The target was a polymerase nucleotidyl transferase domain-containing protein from Cyanophyceae, possibly a single domain of it.

Target sequence: MRKLDALKLVKSHQEELQKLGVKSLNLFGSVARDQANSQSDVDILVELDESIGFFDFFRIKHYLEDLFQCPVDLGTVDALKEHLRQPILEEAIHVF

Starting nanobody, numbered sequentially along the chain: EVQLVESGGGLVQAGGSLRLSCVASGITEGYYAMAWYRQPPGNERDWVATIFGDDGNYADSVKGRFTVSRDNAKNTLYLQMNSLEPEDTATYYCWDLEDSIWGQGTLVTVSS

Structure prediction before any mutation:
């Protein structure tokens, strides 16, 4: 997945993702660095509405995997360990 | 090679306005994804706004006060900052998301 393609896909589906409970979305990892290959996962960090449970989390993950046609590594900003937070957020692309 | 140069920073009183500019050189005509970030003194870099084409998205802390825009004829990204508060004091960076290029930053100081 090329970085620009991932950005365009997320942007064009922003309203649907927000309806699913996504408040914000960041790309990071190899896609954000534009170093991904055909075997790479798309690394995504989200902030979710407070009402979102585990079932909704996997629904968002599956929506993104269907959108990208490849595996998605979906995490939440709140779940980041303190020592990983700064390095990941420094490379992350805040889409919305 | 793409280079980004921010300008327009300075000292302003609370309630005031500033317009930041980010001039890109070495960019050919195209569709740009660009962003503004800021780093308050002694703190981590924070997202401010992202623009895709003419559509801007904003951090909650600046929504309604800041507006991102661009002039493609001049390869320039703007950040209009209104109703400035002391917590807006930071070095502001523009970022070209497509090329992963940062500018050198421009300092904004908001005094009470």
């Amino acid at each position: 997945m090329r970085k620009l393609d991932a950005l365009k896909l997320v942007k064009s589906h922003q309203e649907e993702l927000q309806k699913l409970g996504v408040k914000s979305l960041n790309l990071f990892g190899s896609v954000a660095r534009d170093q991904a290959n055909s075997q790479s996962d798309v690394d995504i960090l989200v902030e979710l509405d407070e009402s979102i449970g585990f079932f909704d989390f996997f629904r968002i993950k599956h929506y993104l995997e269907d959108l990208f046609q490849c595996p998605v590594d979906l995490g939440t900003v709140d779940a980041l360990k303190e020592h990983l937070r700064q390095p990941i957020l420094e490379e992350a692309i805040h889409v919305f | 090679e793409v280079q980004l140069v921010e300008s327009g920073g300075g000292l302003v009183q609370a309630g005031g306005s500033l317009r930041l500019s980010c001039v890109a050189s070495g960019i050919t005509e195209g569709y740009y994804a660009m962003a503004w970030y800021r780093q308050p003194p002694g703190n981590e870099r924070d997202w401010v706004a992202t623009i895709f084409g003419d559509d801007g998205n904003y951090a909650d802390s600046v929504k309604g006060r800041f507006t991102v825009s661009r002039d493609n004829a001049k390869n320039t990204l703007y950040l209009q900052m209104n109703s400035l508060e002391p917590e807006d004091t930071a070095t502001y960076y523009c970022w070209d998301l497509e090329d992963s290029i940062w500018g050198q930053g421009t300092l904004v100081t908001v005094s009470s």

All structures and binding changes described here came from a model's prediction of each variant's interface, not from measurements.

The first trial paired L97W with D99A in the nanobody's CDR3, and computed binding went down. In the starting design, Leu97 lay against the target's Ile93 and hydrogen bonded through its backbone to the target's Lys3, which Asp99 only grazed. The variant could not be placed on the target with confidence. Tryptophan may have been too bulky for the site, though the loss of the aspartate could also have mattered.

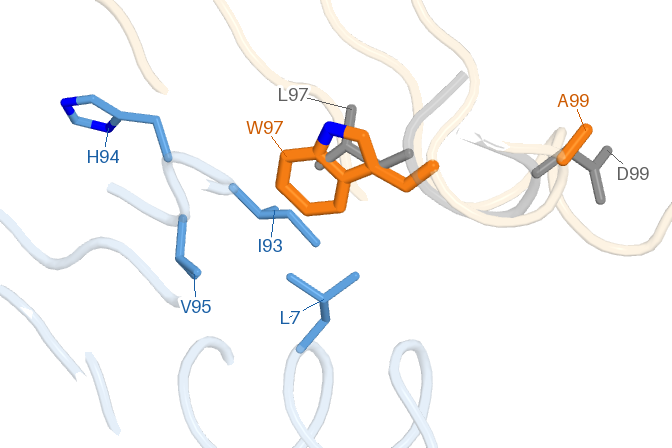
L97W and D99A with target Leu7, Ile93, His94 and Val95, showing old side chains in gray, new ones in orange and target residues in blue. Throughout, dashed lines are the polar contacts of just the one model drawn; only those that persist from model to model count as bonds in the text.

With L97I alone, the nanobody was expected to be a stronger binder, and this became the best design so far. Ile97 kept the backbone hydrogen bond to target Lys3 and the packing against target Ile93. The contact partners were unchanged, so the gain may have come from a closer fit of isoleucine's particular size and shape to this hydrophobic spot.

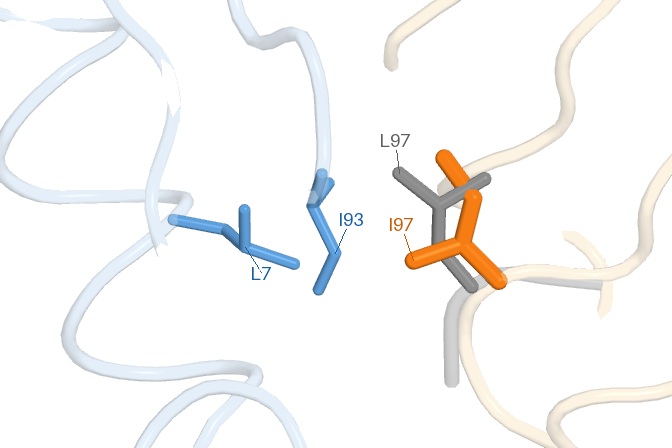
L97I beside the target's Leu7 and Ile93.

T50D, in CDR2, was computed to be highly unfavorable and was dropped. Thr50 had formed a hydrogen bond to the backbone of the target's His94, a strand residue, whereas the aspartate variant had no reliable binding pose. A threonine hydroxyl is neutral and can donate a hydrogen bond. A carboxylate cannot, and is costly to remove from water, which probably made it a poor partner here.

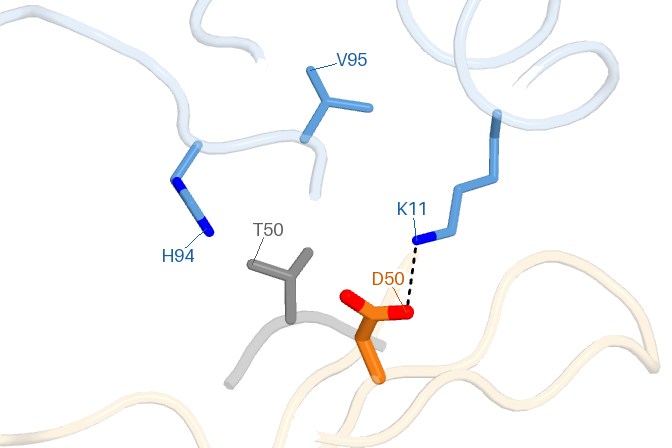
T50D with target Lys11, His94 and Val95.

Trial 4 combined F52I and G56P in CDR2. Computed binding went up, and both edits were carried forward. Phe52 had touched the target's Leu7, Lys11 and Val95, while Ile52 touched only Lys11, and neither glycine nor proline at 56 made a lasting contact. The binder's Asp55, however, gained a backbone hydrogen bond to target Lys11. Proline restricts the backbone and may have settled the loop, but the two edits' contributions could not be separated.

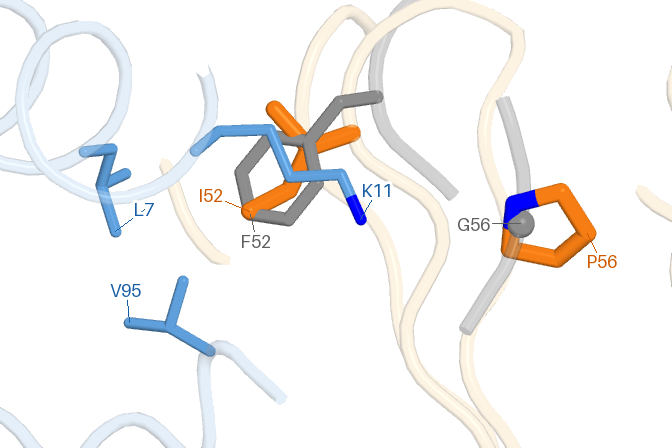
F52I and G56P near the target's Leu7, Lys11 and Val95.

When I52V and I97N were made together, computed binding fell steeply, and neither was kept. Val52 still leaned on target Lys11, but Asp55 lost its backbone hydrogen bond to that residue. Asn97 lay against target Lys3 and Ile93 without the former backbone bond to Lys3. The binder's Glu98 and Ser100 also lost their hydrogen bonds to Lys3, and a new salt bridge from Glu98 to that lysine evidently did not compensate. A polar amide in a hydrophobic spot may have unsettled CDR3.

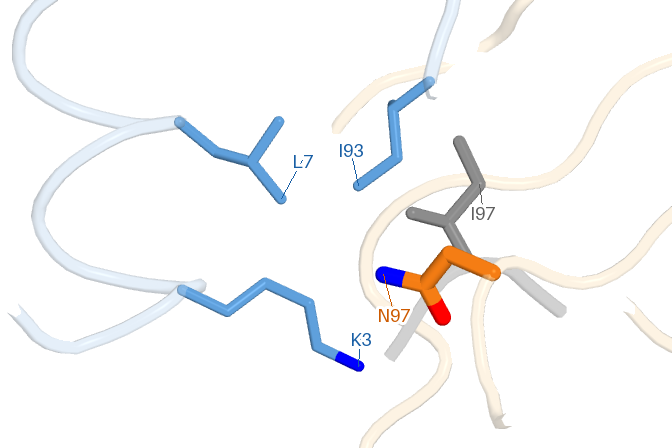
I97N with the target's Lys3, Leu7 and Ile93.

The sixth trial paired I52V with Y32D in CDR1 and left computed binding about the same, so the best design so far stood. Tyr32 had rested on the target's Leu4 and Lys8, and Asp32 instead formed a salt bridge with Lys8. Val52 touched target Leu7 as well as Lys11, and the framework's Trp47 picked up target Phe96. Unless the edits offset each other, valine was tolerable at 52, pointing to Asn97 as the likelier problem in trial 5.

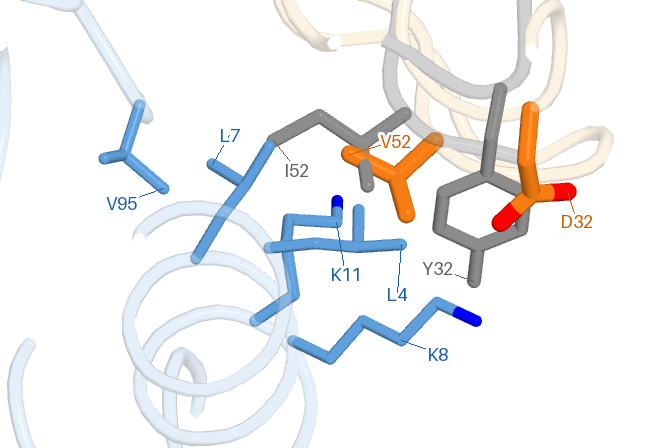
I52V and Y32D with target Leu4, Leu7, Lys8, Lys11 and Val95.

The variant carrying D55Y and N57R in CDR2 was expected to be a much weaker binder and was set aside. Asp55 had held the target's Lys11 through packing, a salt bridge and a backbone hydrogen bond. Asn57 had hydrogen bonded to the same lysine and lain against target Phe96. No dependable pose emerged for the variant. Removing a negative charge and adding a positive one beside a lysine plausibly hurt, as might the bulk of both new side chains.

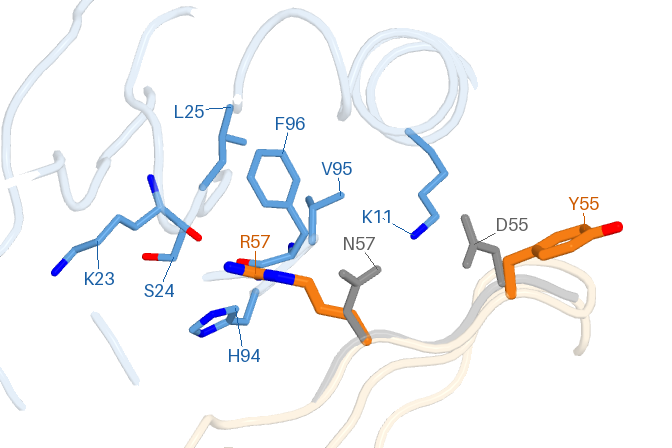
N57R and D55Y laid onto the earlier design's pose, with target residues including Lys11, His94, Val95 and Phe96.

In trial 8, N57D with I97Y was computed to be unfavorable, and the pair was not adopted. Asp57 formed a salt bridge with target Lys11 and a hydrogen bond to target Gln14 while staying against Phe96. Tyr97 kept isoleucine's contacts and added a hydrogen bond to the backbone of target His94. The binder's Trp95, though, lost its packing on target Ile93. The larger ring at 97 may have displaced it, at a cost the new polar contacts did not repay.

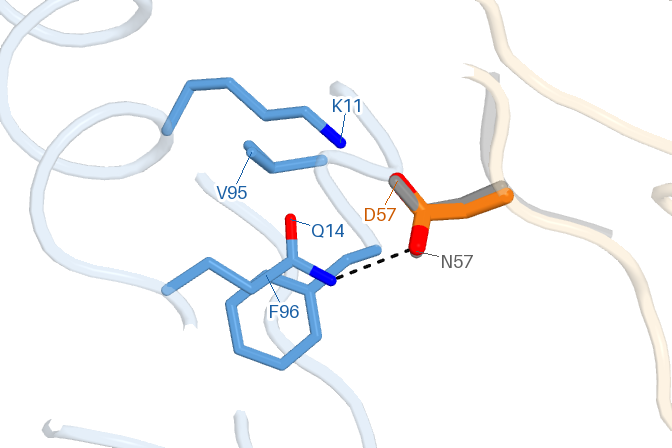
N57D beside the target's Lys11, Gln14, Val95 and Phe96.

E98Y and S100L, both in CDR3, sent computed binding sharply down and were discarded. Tyr98 kept the backbone hydrogen bond to target Lys3, but moved its packing from target Leu4 to Lys3 and hydrogen bonded to target Asp34. Leu100 could not reproduce serine's hydrogen bond to Lys3 and only brushed that residue and target Ala32. In CDR2, Asp55 lost its backbone bond to target Lys11. The surroundings of Lys3 may suit polar or acidic side chains better than these more hydrophobic ones.

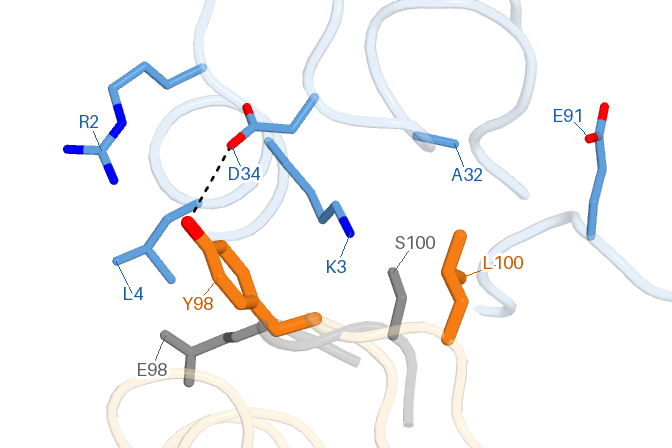
E98Y and S100L with target residues including Lys3, Leu4, Ala32 and Asp34.

Trial 10 introduced G53E and N57S in CDR2, giving what was expected to be a stronger binder and the new best design so far. Gly53 had made no stable contact, whereas Glu53 lay along the target's Lys8 and formed a salt bridge with it. Ser57 retained asparagine's contacts with target Lys11 and Phe96, adding hydrogen bonds to Gln14 and the backbone of Val95. Ile52 now reached target Leu7 and Lys8, and Trp47 reached Phe96, although Tyr32 left Lys8 and Asp55 lost its backbone bond to Lys11. A small residue at 57 and an acid at 53 may together have let CDR2 sit closer.

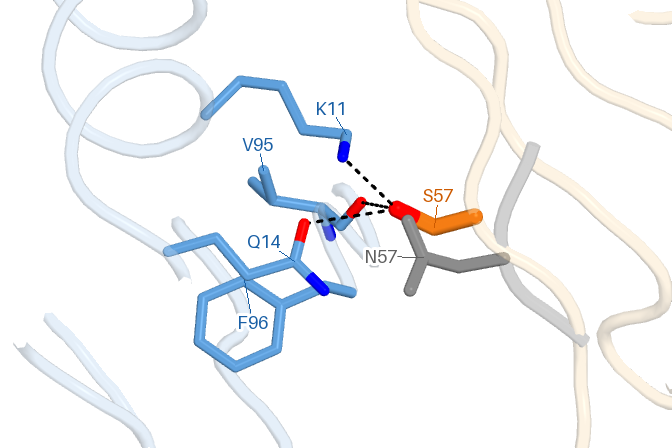
N57S with the target's Lys11, Gln14, Val95 and Phe96.

Computed binding went down with I52V and I97V, so both isoleucines stayed. Each edit removed one carbon from a side chain. Val97 preserved the contacts with target Lys3 and Ile93, but Val52 kept only target Lys11, losing Leu7 and Lys8, and Glu53 lost both its packing and its salt bridge with Lys8. Isoleucine's extra reach at 52 may have mattered more in this version of CDR2 than in trial 6, though a looser fit at 97 was also possible.

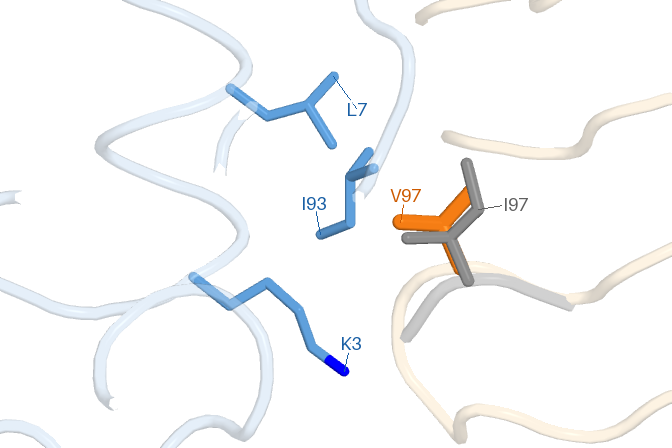
I97V next to target Lys3, Leu7 and Ile93.

The pair E53D and D99N was computed to be roughly neutral and was not carried forward. The shorter Asp53 made only glancing contact with target Lys8, without glutamate's salt bridge, and position 99 had no persistent contact as either residue. That particular salt bridge therefore appeared to be dispensable.

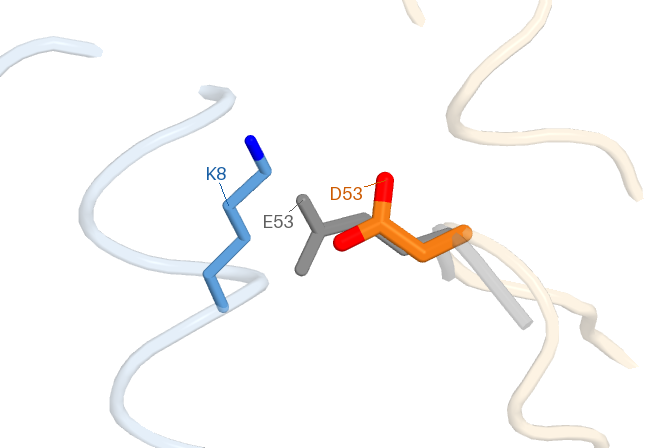
E53D beside the target's Lys8.

In trial 13, T50S and S100Y yielded a variant expected to be a weaker binder, and it went no further. Ser50 maintained the hydrogen bond to the backbone of target His94, as a hydroxyl could. Tyr100 gave up serine's hydrogen bond to target Lys3, instead lying against target Ala32, Glu91 and Ile93 and bonding to the Glu91 backbone. Ile52 lost touch with target Lys8. Either the missing methyl group at 50 or the large ring at 100 could have shifted the fit.

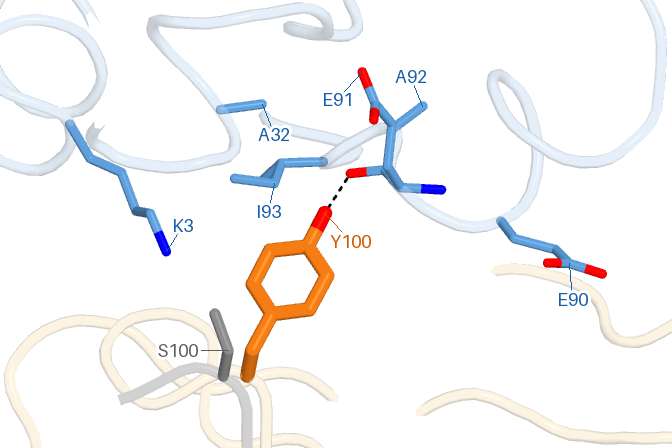
S100Y with target residues including Lys3, Ala32, Glu91 and Ile93.

Y32D was next combined with S100D. Computed binding rose, and the variant became the best design so far. Asp32 rested against target Leu4 as the tyrosine had. Asp100 lost the hydrogen bond to target Lys3 and scarcely touched it, while Ile97 gained packing on that lysine. These contacts did little to explain the gain. Both edits added negative charge opposite a lysine-rich helix, so longer-range attraction was a reasonable guess.

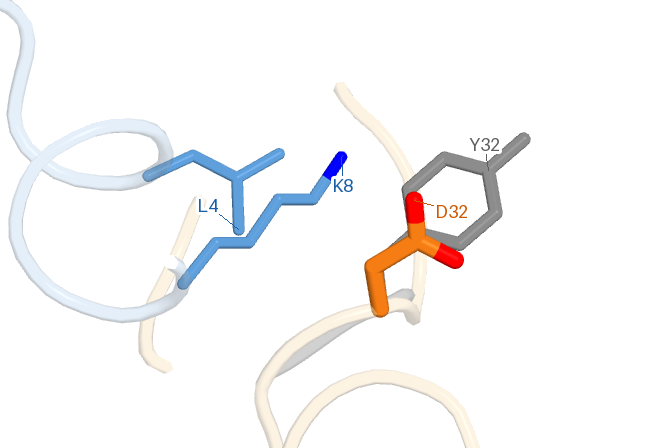
Y32D near the target's Leu4 and Lys8.

Lengthening the CDR1 acid with D32E made no appreciable difference to computed binding, and aspartate was retained. Glu32 kept the contact with target Leu4 and also formed a salt bridge with target Lys8. As at position 53, an individual salt bridge to this lysine seemed to add little, perhaps because water competes well for exposed charges.

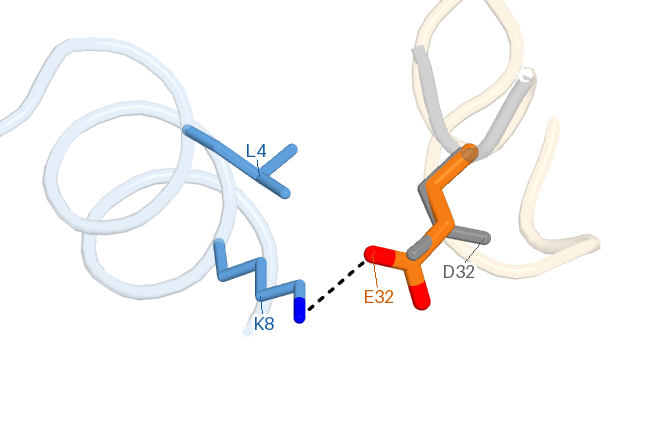
D32E with target Leu4 and Lys8.

D32W, at the same position, was computed to be unfavorable and was rejected. Trp32 made no steady contact with the target, so the packing on Leu4 disappeared. Ile52 also lost its packing on target Lys8 and Ile97 on target Lys3, although Glu98 regained a backbone hydrogen bond to Lys3. Since aspartate and glutamate had performed alike, the lost charge, the added bulk or both probably accounted for the decline.

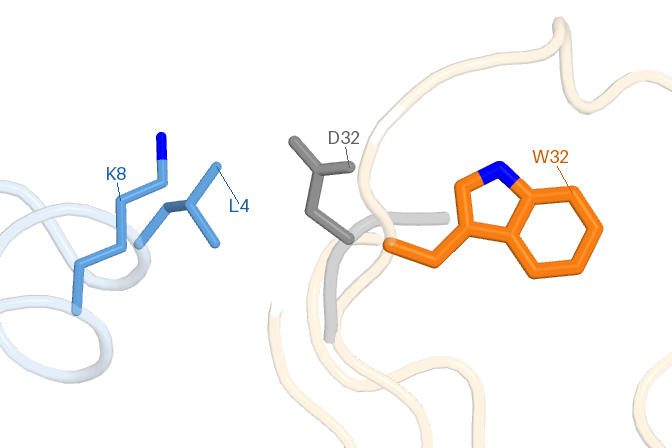
D32W beside target Leu4 and Lys8.

With E98Q in CDR3, computed binding held roughly level, and the best design so far was unchanged. Gln98 lay against the target's Leu4 just as Glu98 had. The two side chains have nearly the same shape, which suggested that packing mattered more than charge at this position.

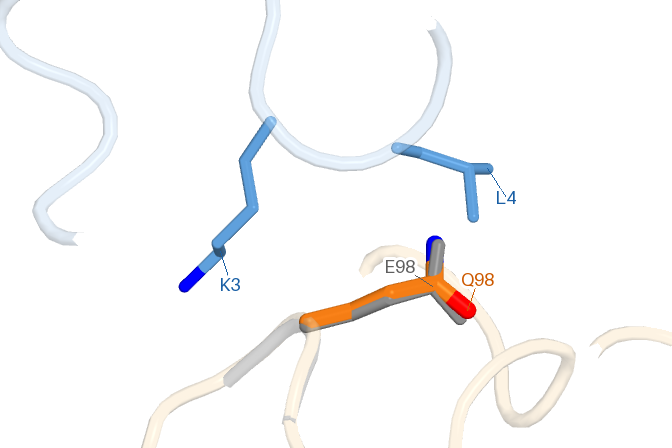
E98Q with the target's Lys3 and Leu4.

Trial 18 made I52Q and S57L in CDR2, and the result was expected to be a far weaker binder. Ile52 had packed against the target's Leu7, Lys8 and Lys11, while Ser57 had hydrogen bonded to Lys11 and touched target Phe96. The variant's position on the target was too uncertain to assign contacts. It put a polar group at a packing position and a larger, nonpolar one at a hydrogen-bonding position, and either mismatch could have been responsible.

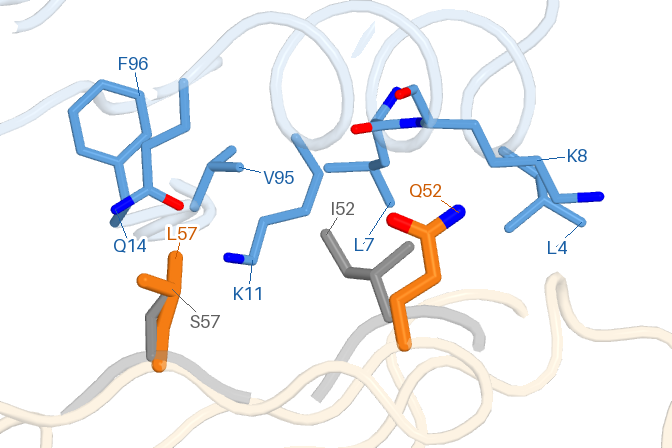
I52Q and S57L laid onto the earlier design's pose, with target residues including Leu7, Lys8, Lys11 and Phe96.

The best design overall came from trial 14 and carried Y32D, F52I, G53E, G56P, N57S, L97I and S100D. Its interface was predicted with confidence, and it was expected to be a much stronger binder than the starting nanobody.

Final sequence: EVQLVESGGGLVQAGGSLRLSCVASGITEGYDAMAWYRQPPGNERDWVATIIEDDPSYADSVKGRFTVSRDNAKNTLYLQMNSLEPEDTATYYCWDIEDDIWGQGTLVTVSS

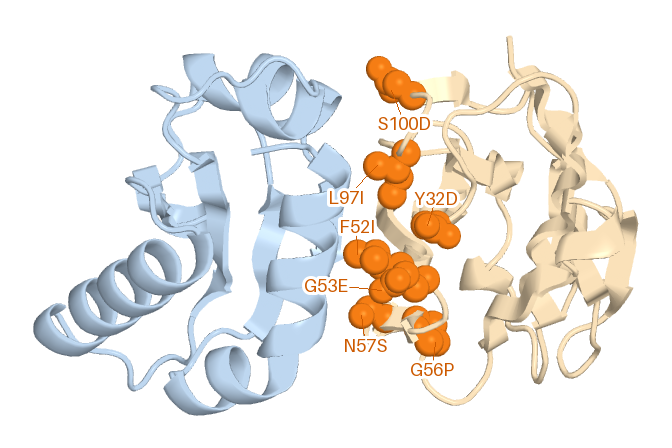
The final complex, with the target in pale blue, the binder in pale orange and side chains that differ from the start as orange spheres.

Overall, the predictions favored a binder that spanned the target's helical face from Lys3 to Lys11 and its strand from Ile93 to Phe96. Along the strand, the binder's Trp47 covered His94 and Phe96, Thr50 offered a neutral hydroxyl to the His94 backbone, and Trp95 and Ile97 packed on Ile93. Medium-sized hydrophobic side chains suited binder positions 97 and 52, the latter lying against target Leu7, Lys8 and Lys11. Isoleucine was preferred at both, although only at 97 was it tested alone. The favored CDR2 also had proline at 56, and a small polar residue at 57 that joined Asp55 in holding target Lys11.

Around these contacts, the predictions favored acids at binder positions 32, 53, 55 and 100, apparently more for overall charge than for any one salt bridge to target Lys8. Position 98 accepted glutamate or glutamine against target Leu4. They argued against aspartate at 50 and tryptophan at 32. On the less certain evidence of paired edits, they also disfavored polar amides at 52 and 97, large aromatics at 55, 97, 98 and 100, and leucine or arginine at 57.